Target, a DED domain-containing protein from Acropora: MSEVTYNDLLYRISKRIDKINALEHVLYVCRGKLPHGASDTIRDTRSLFEKLEESNYLGVGSLRVLKDVLKALKEWDLHEKVENFERLRGEYEKLRETVIRVLEELNDMERLKSAVGKRKIPKERKNDVRSLVNVLRTDCLDLFRGIFTELNNDELRTALEKYQNRRTQYEACEKEEGSLVT

Starting design, a 64-residue minibinder: SRLEAAFEKYKRNGSLSASDRRFVRRLFFHFELNWEYILQEYAAGRISLEEYDFTEAEIREFDN

Predicted complex (target, then binder):
Amino acid sequence: MSEVTYNDLLYRISKRIDKINALEHVLYVCRGKLPHGASDTIRDTRSLFEKLEESNYLGVGSLRVLKDVLKALKEWDLHEKVENFERLRGEYEKLRETVIRVLEELNDMERLKSAVGKRKIPKERKNDVRSLVNVLRTDCLDLFRGIFTELNNDELRTALEKYQNRRTQYEACEKEEGSLVT
Amino acid sequence: SRLEAAFEKYKRNGSLSASDRRFVRRLFFHFELNWEYILQEYAAGRISLEEYDFTEAEIREFDN
């Protein structure tokens, strides 16, 4: 799951909220999650989201506050986009676990180390598949593409197809959002 | 270093400032590392930053 995808989601939502002049309403909805006086310094929705991230109310794995805001604004289309992002994140995590298990069964650490190459990964992390995959950036599965192609594994193929289908559905919703923002 | 300071703040406070978050994200993205996982492992005491051998030059490049 790409951090770029999460940041793009927040950016698009922040622009919609600012465009409809709903920042004061959103500040009220979020008032219990902000330090005393913080609302006086927040000038746009992006700054609000940064404060919520600093306080751990908002992040890639924690979108409840965002859904609560969108529900309060009756922005049901954006609320659905957040749910679609959560579904994409969930499908990616399933794919990640499948990748780890398949690579563990392969048990060819020299090939995995070769694919990783000169990256800043500690030597001991390169000795076990789960550690290696977990320290890599979440969207670096392309690193193992050559291995995946040669494995011809049905379970991995199915997991990749499910993730790709969810990704396509998510991107289709992004195109609808772009068309509706004018 | 700025990196060690940011990781220690996270361990102490459970969060990063927006500035520190951007710095850590940019540095780790450049090296294709999962900054959130590594940050969580550091806070739990399961890893150290010395394992990753970041040089002062590498850290300074993203400290802006």

The site lay mainly on two stretches of the target, Arg119 to Arg125 and Asn134 to Thr138, which combined basic side chains, nonpolar patches and accessible backbone. The starting binder met them with the end of its second helix, its third and fourth helices and the connecting loops. Its first loop and second helix also reached a more acidic area around target Glu3, Glu53 and Glu54.

All structures and binding outcomes described here were computed, and none was measured in an assay. Each candidate was made from the best design so far, called the template, and compared with it. Every mutation was in the binder.

## Candidate 1

The tyrosine 52 to phenylalanine variant brought no gain and no loss in predicted binding. Both rings rested against target Pro122 from a binder loop, which suggested that the tyrosine hydroxyl added little. Neighboring binder residues picked up contacts with target Lys123, including a salt bridge from Asp53, without evident benefit. The starting design remained the template.

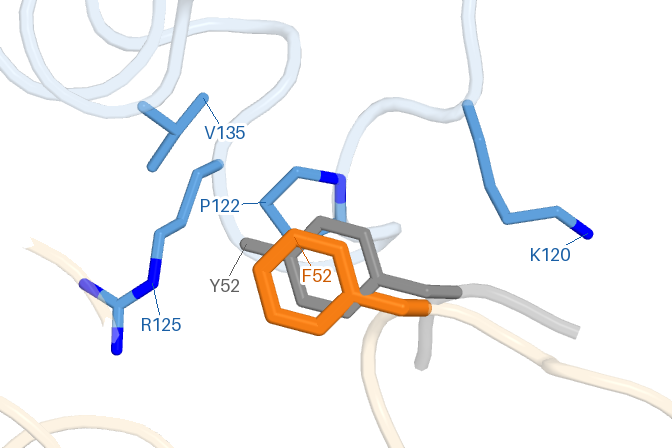
Tyrosine 52 to phenylalanine near target Lys120, Pro122, Arg125 and Val135, with the old side chain in gray, the new one in orange and target residues in blue. The close-ups each come from a single predicted structure, whose polar contacts are dashed; the description keeps to bonds found in a majority of the models.

## Candidate 2

Here, changing asparagine 34 to aspartate lowered predicted binding. In the loop before the third helix, Asn34 had hydrogen bonded to the backbone of target Asn134, paired its own backbone with that of target Val135 and lain against that valine. The variant could not be placed reliably on the target, so its contacts were unknown. Aspartate cannot donate a hydrogen bond as an amide does, and its charge may have been poorly suited to a position so close to the target backbone. The mutation was discarded.

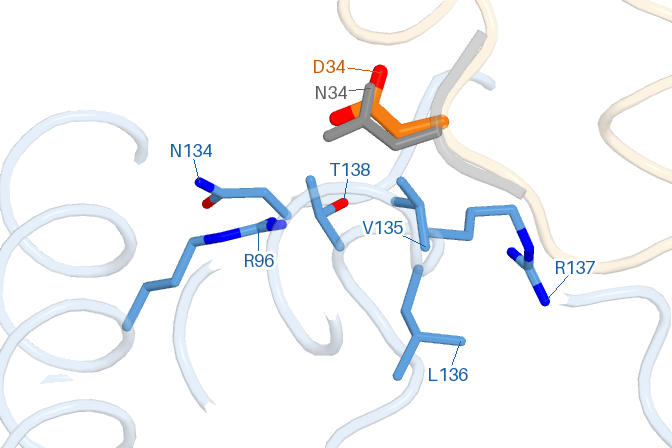
Asparagine 34 to aspartate, with target Arg96 and Asn134 through Thr138.

## Candidate 3

Mutating glutamate 58 to arginine was predicted to be strongly unfavorable. From the fourth helix, Glu58 had formed a salt bridge with target Lys120. No dependable binding geometry emerged for the variant, but the likely explanation was that charge reversal replaced an attraction to the lysine with a repulsion. The template kept its glutamate.

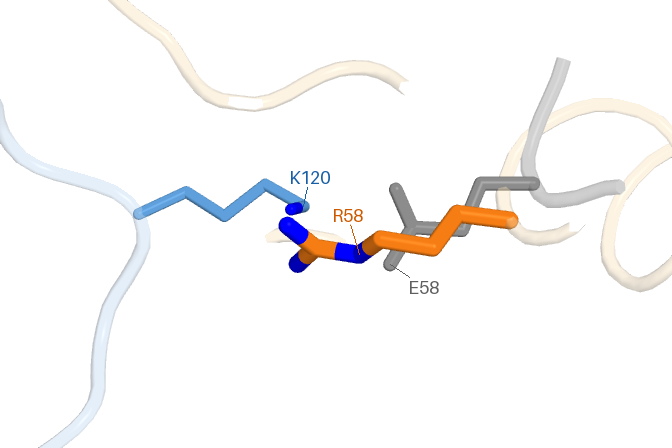
Glutamate 58 to arginine beside target Lys120, with the variant laid onto the earlier design's pose.

## Candidate 4

Our model suggested that changing glutamate 32 to aspartate enhanced recognition of the target. In the loop after the second helix, Glu32 had formed a salt bridge with target Arg119, made a backbone hydrogen bond with target Arg137 and touched target Cys140. Aspartate preserved these interactions and added a salt bridge to Arg137, while giving up close packing against Arg119. The shorter side chain apparently held its charge in a better position among the arginines. This candidate became the template.

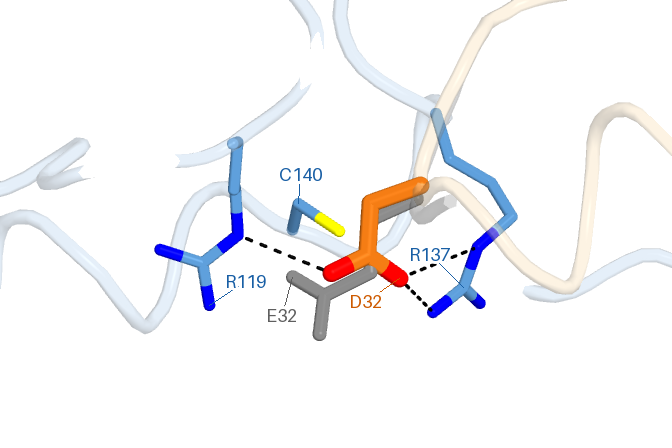
Glutamate 32 to aspartate, with target Arg119, Arg137 and Cys140.

## Candidate 5

Tyrosine 52 to phenylalanine was considered again, now alongside Asp32. Relative to the template, predicted affinity was neither raised nor lowered. Either ring again lay on target Pro122, and the hydroxyl again seemed dispensable. Binder Arg21 regained packing and a salt bridge with target Glu53 to no apparent effect, and the template was unchanged.

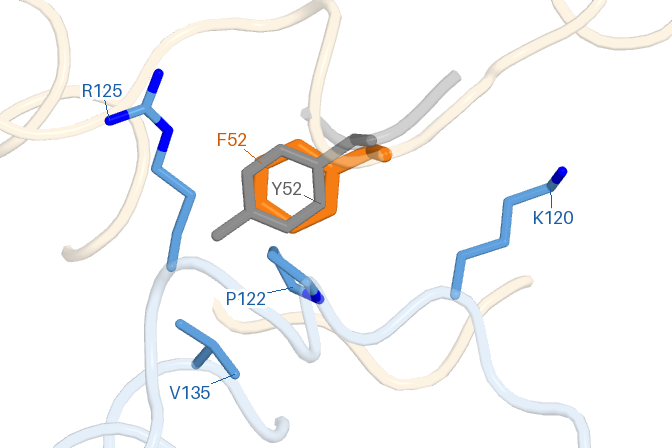
Tyrosine 52 to phenylalanine, with target Lys120, Pro122, Arg125 and Val135.

## Candidate 6

Mutating arginine 21 to serine pushed predicted binding downward. In the template, this second-helix arginine only grazed target Glu53, Asn56 and Leu58, and serine made no persistent contact. So marginal an interaction did not fully explain the loss. A long, positive side chain may have been useful near the acidic patch even without a fixed partner, and Arg21 was retained.

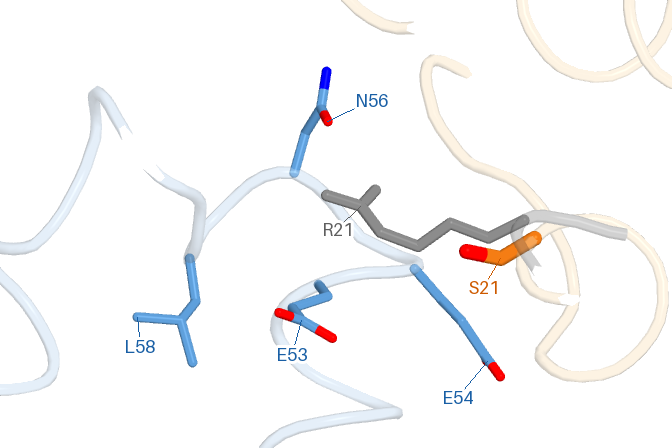
Arginine 21 to serine, with target Glu53, Glu54, Asn56 and Leu58.

## Candidate 7

The serine 15 to histidine variant was predicted to bind about as well as the template. Both residues, in the first loop, made only glancing contact with target Glu54 and Asn56. The position probably lay too near the edge of the interface for a larger side chain to matter. The mutation was not carried forward.

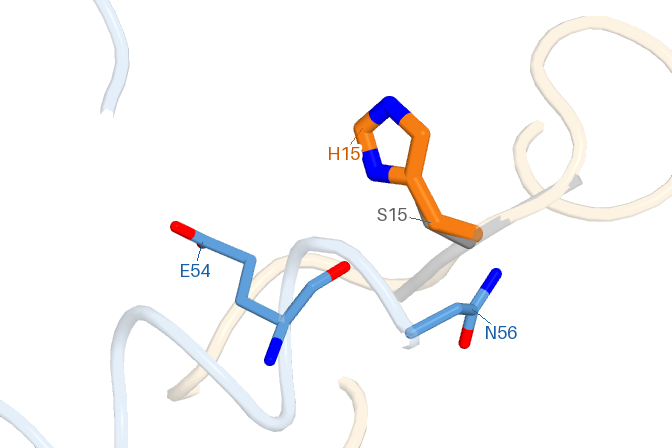
Serine 15 to histidine, with target Glu54 and Asn56.

## Candidate 8

Here, combining glycine 14 to glutamine with phenylalanine 31 to tyrosine kept predicted binding steady. Loop residue 14 hydrogen bonded to target Asn56 through its backbone, which glutamine could do as well as glycine. At the end of the second helix, tyrosine lay against target Lys120 as phenylalanine had. Both mutations thus preserved the existing contact, although small opposing effects could not be excluded. Neither was adopted.

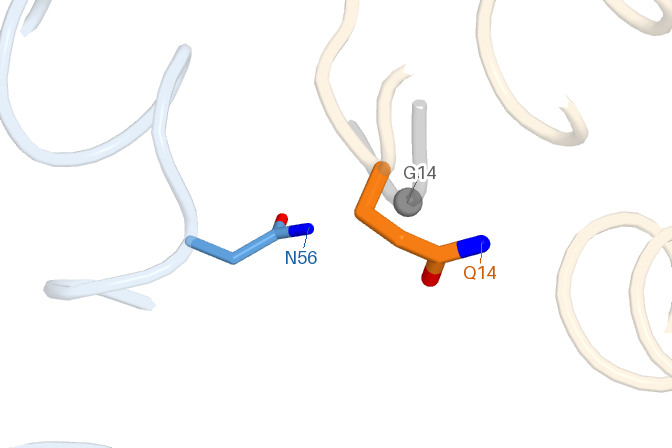
Glycine 14 to glutamine beside target Asn56.

## Candidate 9

Changing aspartate 53 to glutamate had no appreciable effect on modelled binding. This loop residue hydrogen bonded to target Lys120 through its backbone both before and after the mutation. Lengthening the side chain kept the negative charge and found no new partner, which fitted the neutral result. The template stayed the same.

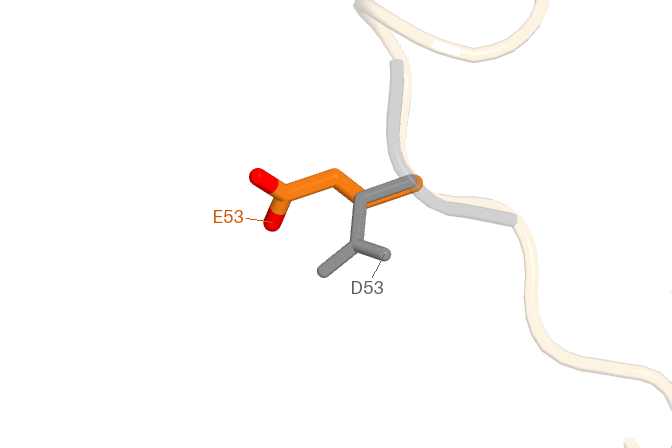
Aspartate 53 to glutamate, with no target residue close enough to be drawn.

## Candidate 10

For alanine 18 to serine together with aspartate 32 to glutamate, our model suggested poorer recognition of the target. In the second helix, Ser18 kept the backbone hydrogen bond to target Glu54 and exchanged alanine's packing for a further hydrogen bond to that residue. Glu32 returned to its original contacts and lost the salt bridge to target Arg137. The decline was consistent with undoing the gain of candidate 4, but the serine's contribution was not isolated. Both mutations were discarded.

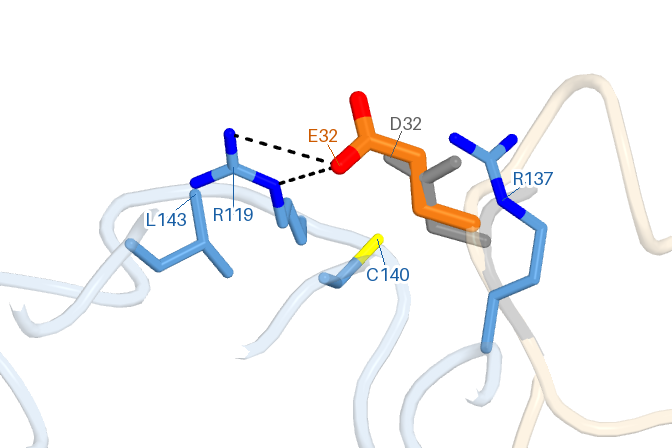
Aspartate 32 to glutamate, with target Arg119, Arg137, Cys140 and Leu143.

## Candidate 11

Arginine 25 to lysine was considered next, and it left predicted affinity level with that of the template. From the second helix, lysine maintained the salt bridge to target Glu3 but no longer packed against it. Either positive side chain seemed adequate here, and the template kept arginine.

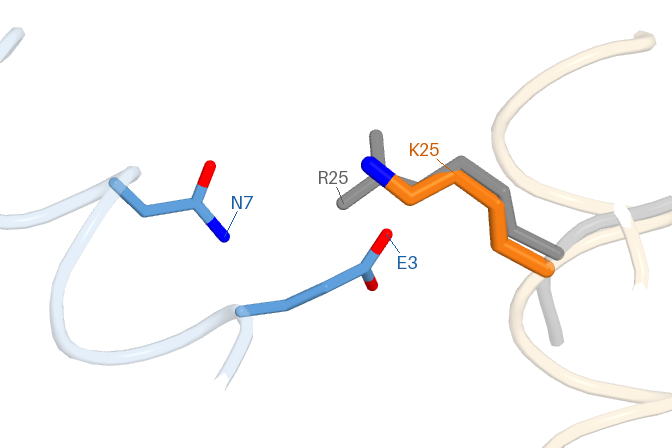
Arginine 25 to lysine, with target Glu3 and Asn7.

## Candidate 12

Mutating isoleucine 47 to methionine pushed predicted binding upward. Both residues, in the loop after the third helix, packed against target Arg125, and elsewhere binder Asp32 came to lie against target Arg119. The contacts gave no clear reason for the gain, although an unbranched, flexible methionine may have fitted more closely along the arginine's hydrocarbon portion. This candidate became the template, carrying Asp32 and Met47.

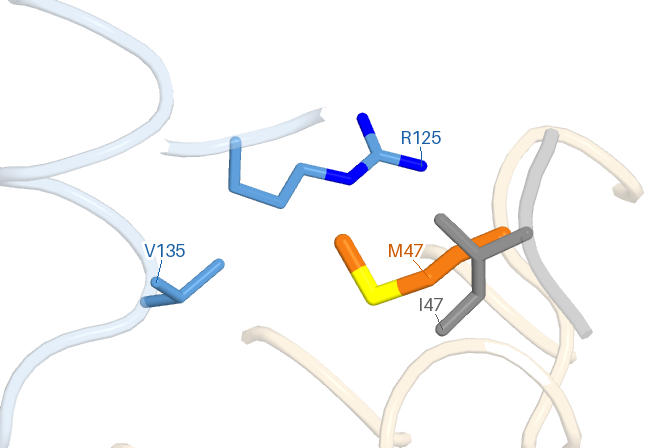
Isoleucine 47 to methionine, with target Arg125 and Val135.

## Candidate 13

The aspartate 53 to glycine variant was predicted to bind the target less well and was dropped. The backbone hydrogen bond to target Lys120 survived, so the direct contact did not account for the result. Glycine may have loosened the loop or removed a useful negative charge near a basic surface. Either explanation agreed with the earlier tolerance of glutamate.

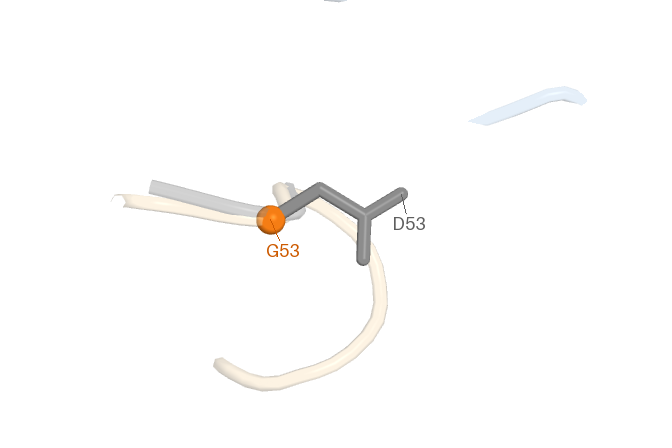
Aspartate 53 to glycine, with no target residue near enough to be shown.

## Candidate 14

Here, changing arginine 46 to asparagine reduced predicted binding. Both residues made the same backbone hydrogen bond to target Arg125, leaving the loss unexplained by the interface contacts. The arginine might have helped to shape the loop that carried Met47. It remained in the template.

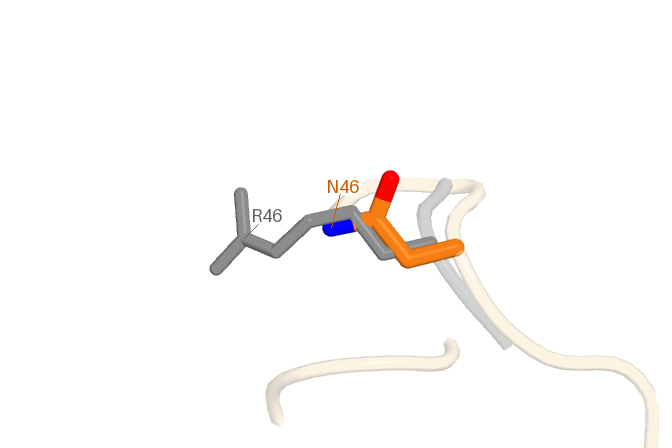
Arginine 46 to asparagine, with no target residue within drawing range.

## Candidate 15

Pairing tyrosine 52 to tryptophan with aspartate 53 to glycine was predicted to be favorable. Tyrosine had rested on target Pro122 alone, whereas the larger indole also reached target Ile121 and Val135, spanning nonpolar residues from both main stretches of the site. Gly53 kept the backbone hydrogen bond to target Lys120. Elsewhere, binder Asp32 gained hydrogen bonds to target Thr138 while losing its salt bridge to Arg137 and its packing on Arg119.

Because glycine alone had been unfavorable on the same template, tryptophan was the likely source of the gain. It was never tested alone, however, so glycine could have been either a cost or an aid in accommodating the larger ring. Both mutations entered the new template.

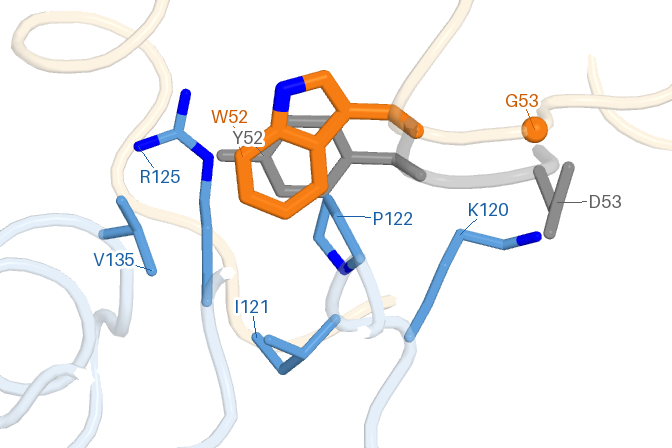
Tyrosine 52 to tryptophan and aspartate 53 to glycine, with target Lys120, Ile121, Pro122, Arg125 and Val135.

## Candidate 16

Our model suggested that arginine 21 to tyrosine, combined with aspartate 32 to asparagine, severely hindered recognition of the target. Arg21 had hydrogen bonded to the backbone of target Glu53, while tyrosine hydrogen bonded to that glutamate and lay against target Glu54. Asn32 still made hydrogen bonds with target Arg137 and Thr138 but lost the salt bridge to Arg119. Each mutation removed a charge complementary to the nearby target surface, and neutral contacts apparently did not compensate. Their separate effects were unknown, and neither was kept.

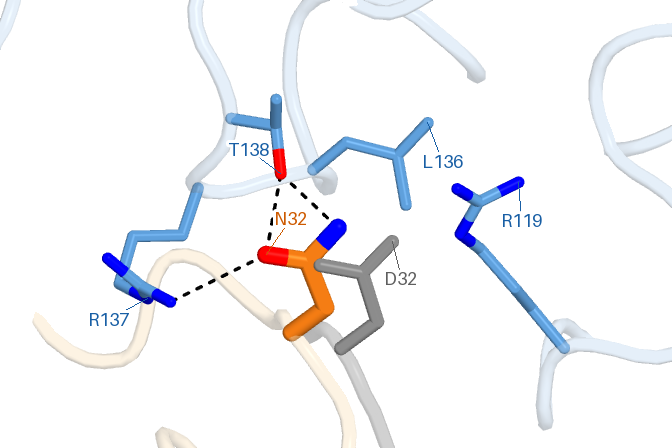
Aspartate 32 to asparagine, with target Arg119, Leu136, Arg137 and Thr138.

## Candidate 17

Leucine 33 to phenylalanine was considered together with glutamate 58 to leucine. Relative to the template, predicted affinity was sharply lowered. Loop residue Leu33 had only brushed the target, and phenylalanine packed against target Lys120 and Leu136. Leu58, however, lost the salt bridge to Lys120 and had no lasting contact of its own. Binder Phe54 also left Lys120, and binder Tyr37 lost its hydrogen bond to target Asn134. The missing salt bridge echoed candidate 3, but crowding by the new ring could also have contributed. The pair was discarded.

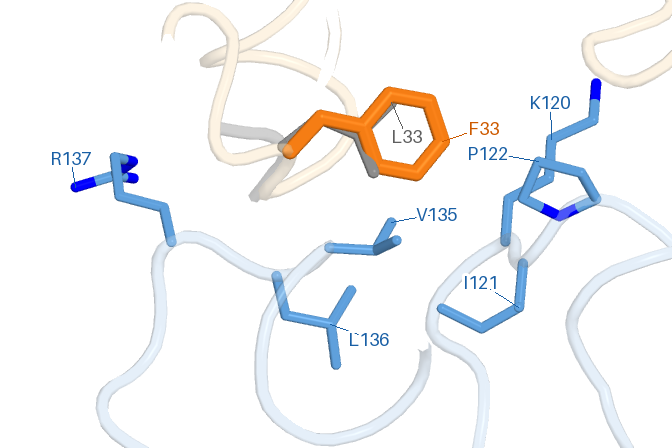
Leucine 33 to phenylalanine, with target Lys120 through Pro122 and Val135 through Arg137.

## Candidate 18

Glutamate 51 to isoleucine, together with glutamate 58 to tyrosine, pushed predicted binding downward. In the loop, Ile51 still touched target Pro122 but could not keep the salt bridge to target Arg125. Tyr58 gave up the salt bridge to target Lys120 and found no stable partner. Nearby, binder Met47 lost contact with Arg125 and binder Trp52 with Ile121. Removing acids from a basic surface plausibly explained the decline, though it could not be divided between the mutations. The template was retained.

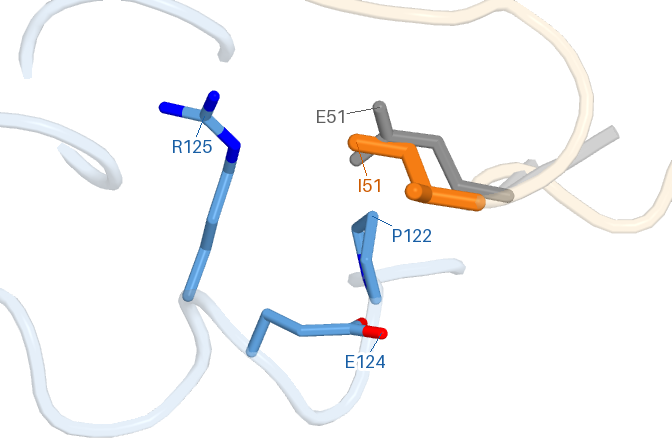
Glutamate 51 to isoleucine, with target Pro122, Glu124 and Arg125.

## Final design and binding preferences

The best design overall was candidate 15: SRLEAAFEKYKRNGSLSASDRRFVRRLFFHFDLNWEYILQEYAAGRMSLEEWGFTEAEIREFDN

It differed from the start by glutamate 32 to aspartate, isoleucine 47 to methionine, tyrosine 52 to tryptophan and aspartate 53 to glycine. It was predicted to bind far better than the starting design, and its interface was modelled with confidence.

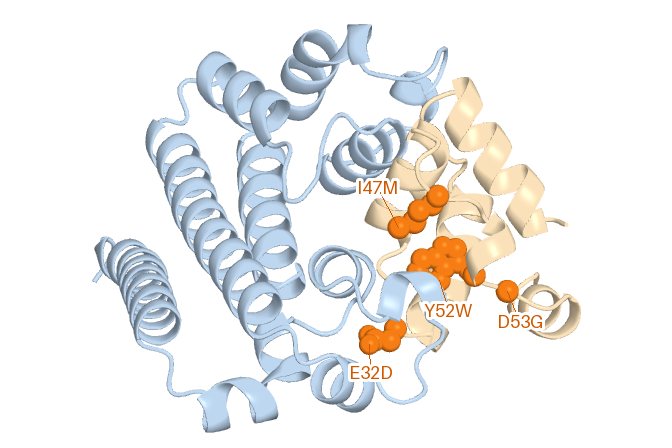
The final complex, with the target in pale blue, the binder in pale orange and the side chains that differ from the start as orange spheres.

The predictions favored acidic binder residues opposite the target's basic side chains: a short aspartate at 32 by Arg119 and Thr138, glutamate at 58 by Lys120 and, less certainly, glutamate at 51 by Arg125. They also favored a large aromatic at 52, with tryptophan covering target Ile121, Pro122 and Val135, and methionine at 47 along Arg125. Binder Asn34 appeared to need its neutral amide against the target backbone at Asn134 and Val135. Around these positions, binder Phe31 and Phe54 lay on Lys120, Phe29 on Arg137, and Tyr37 and Ile38 on Val135, although their necessity was not tested.

The predictions argued against reversing or removing those acidic charges, placing aspartate at 34, replacing binder Arg21 or Arg46 with small neutral residues, and introducing glycine at 53 without the neighboring tryptophan. The substitutions tried at binder positions 14, 15, 25 and 31 were tolerated but offered no predicted gain.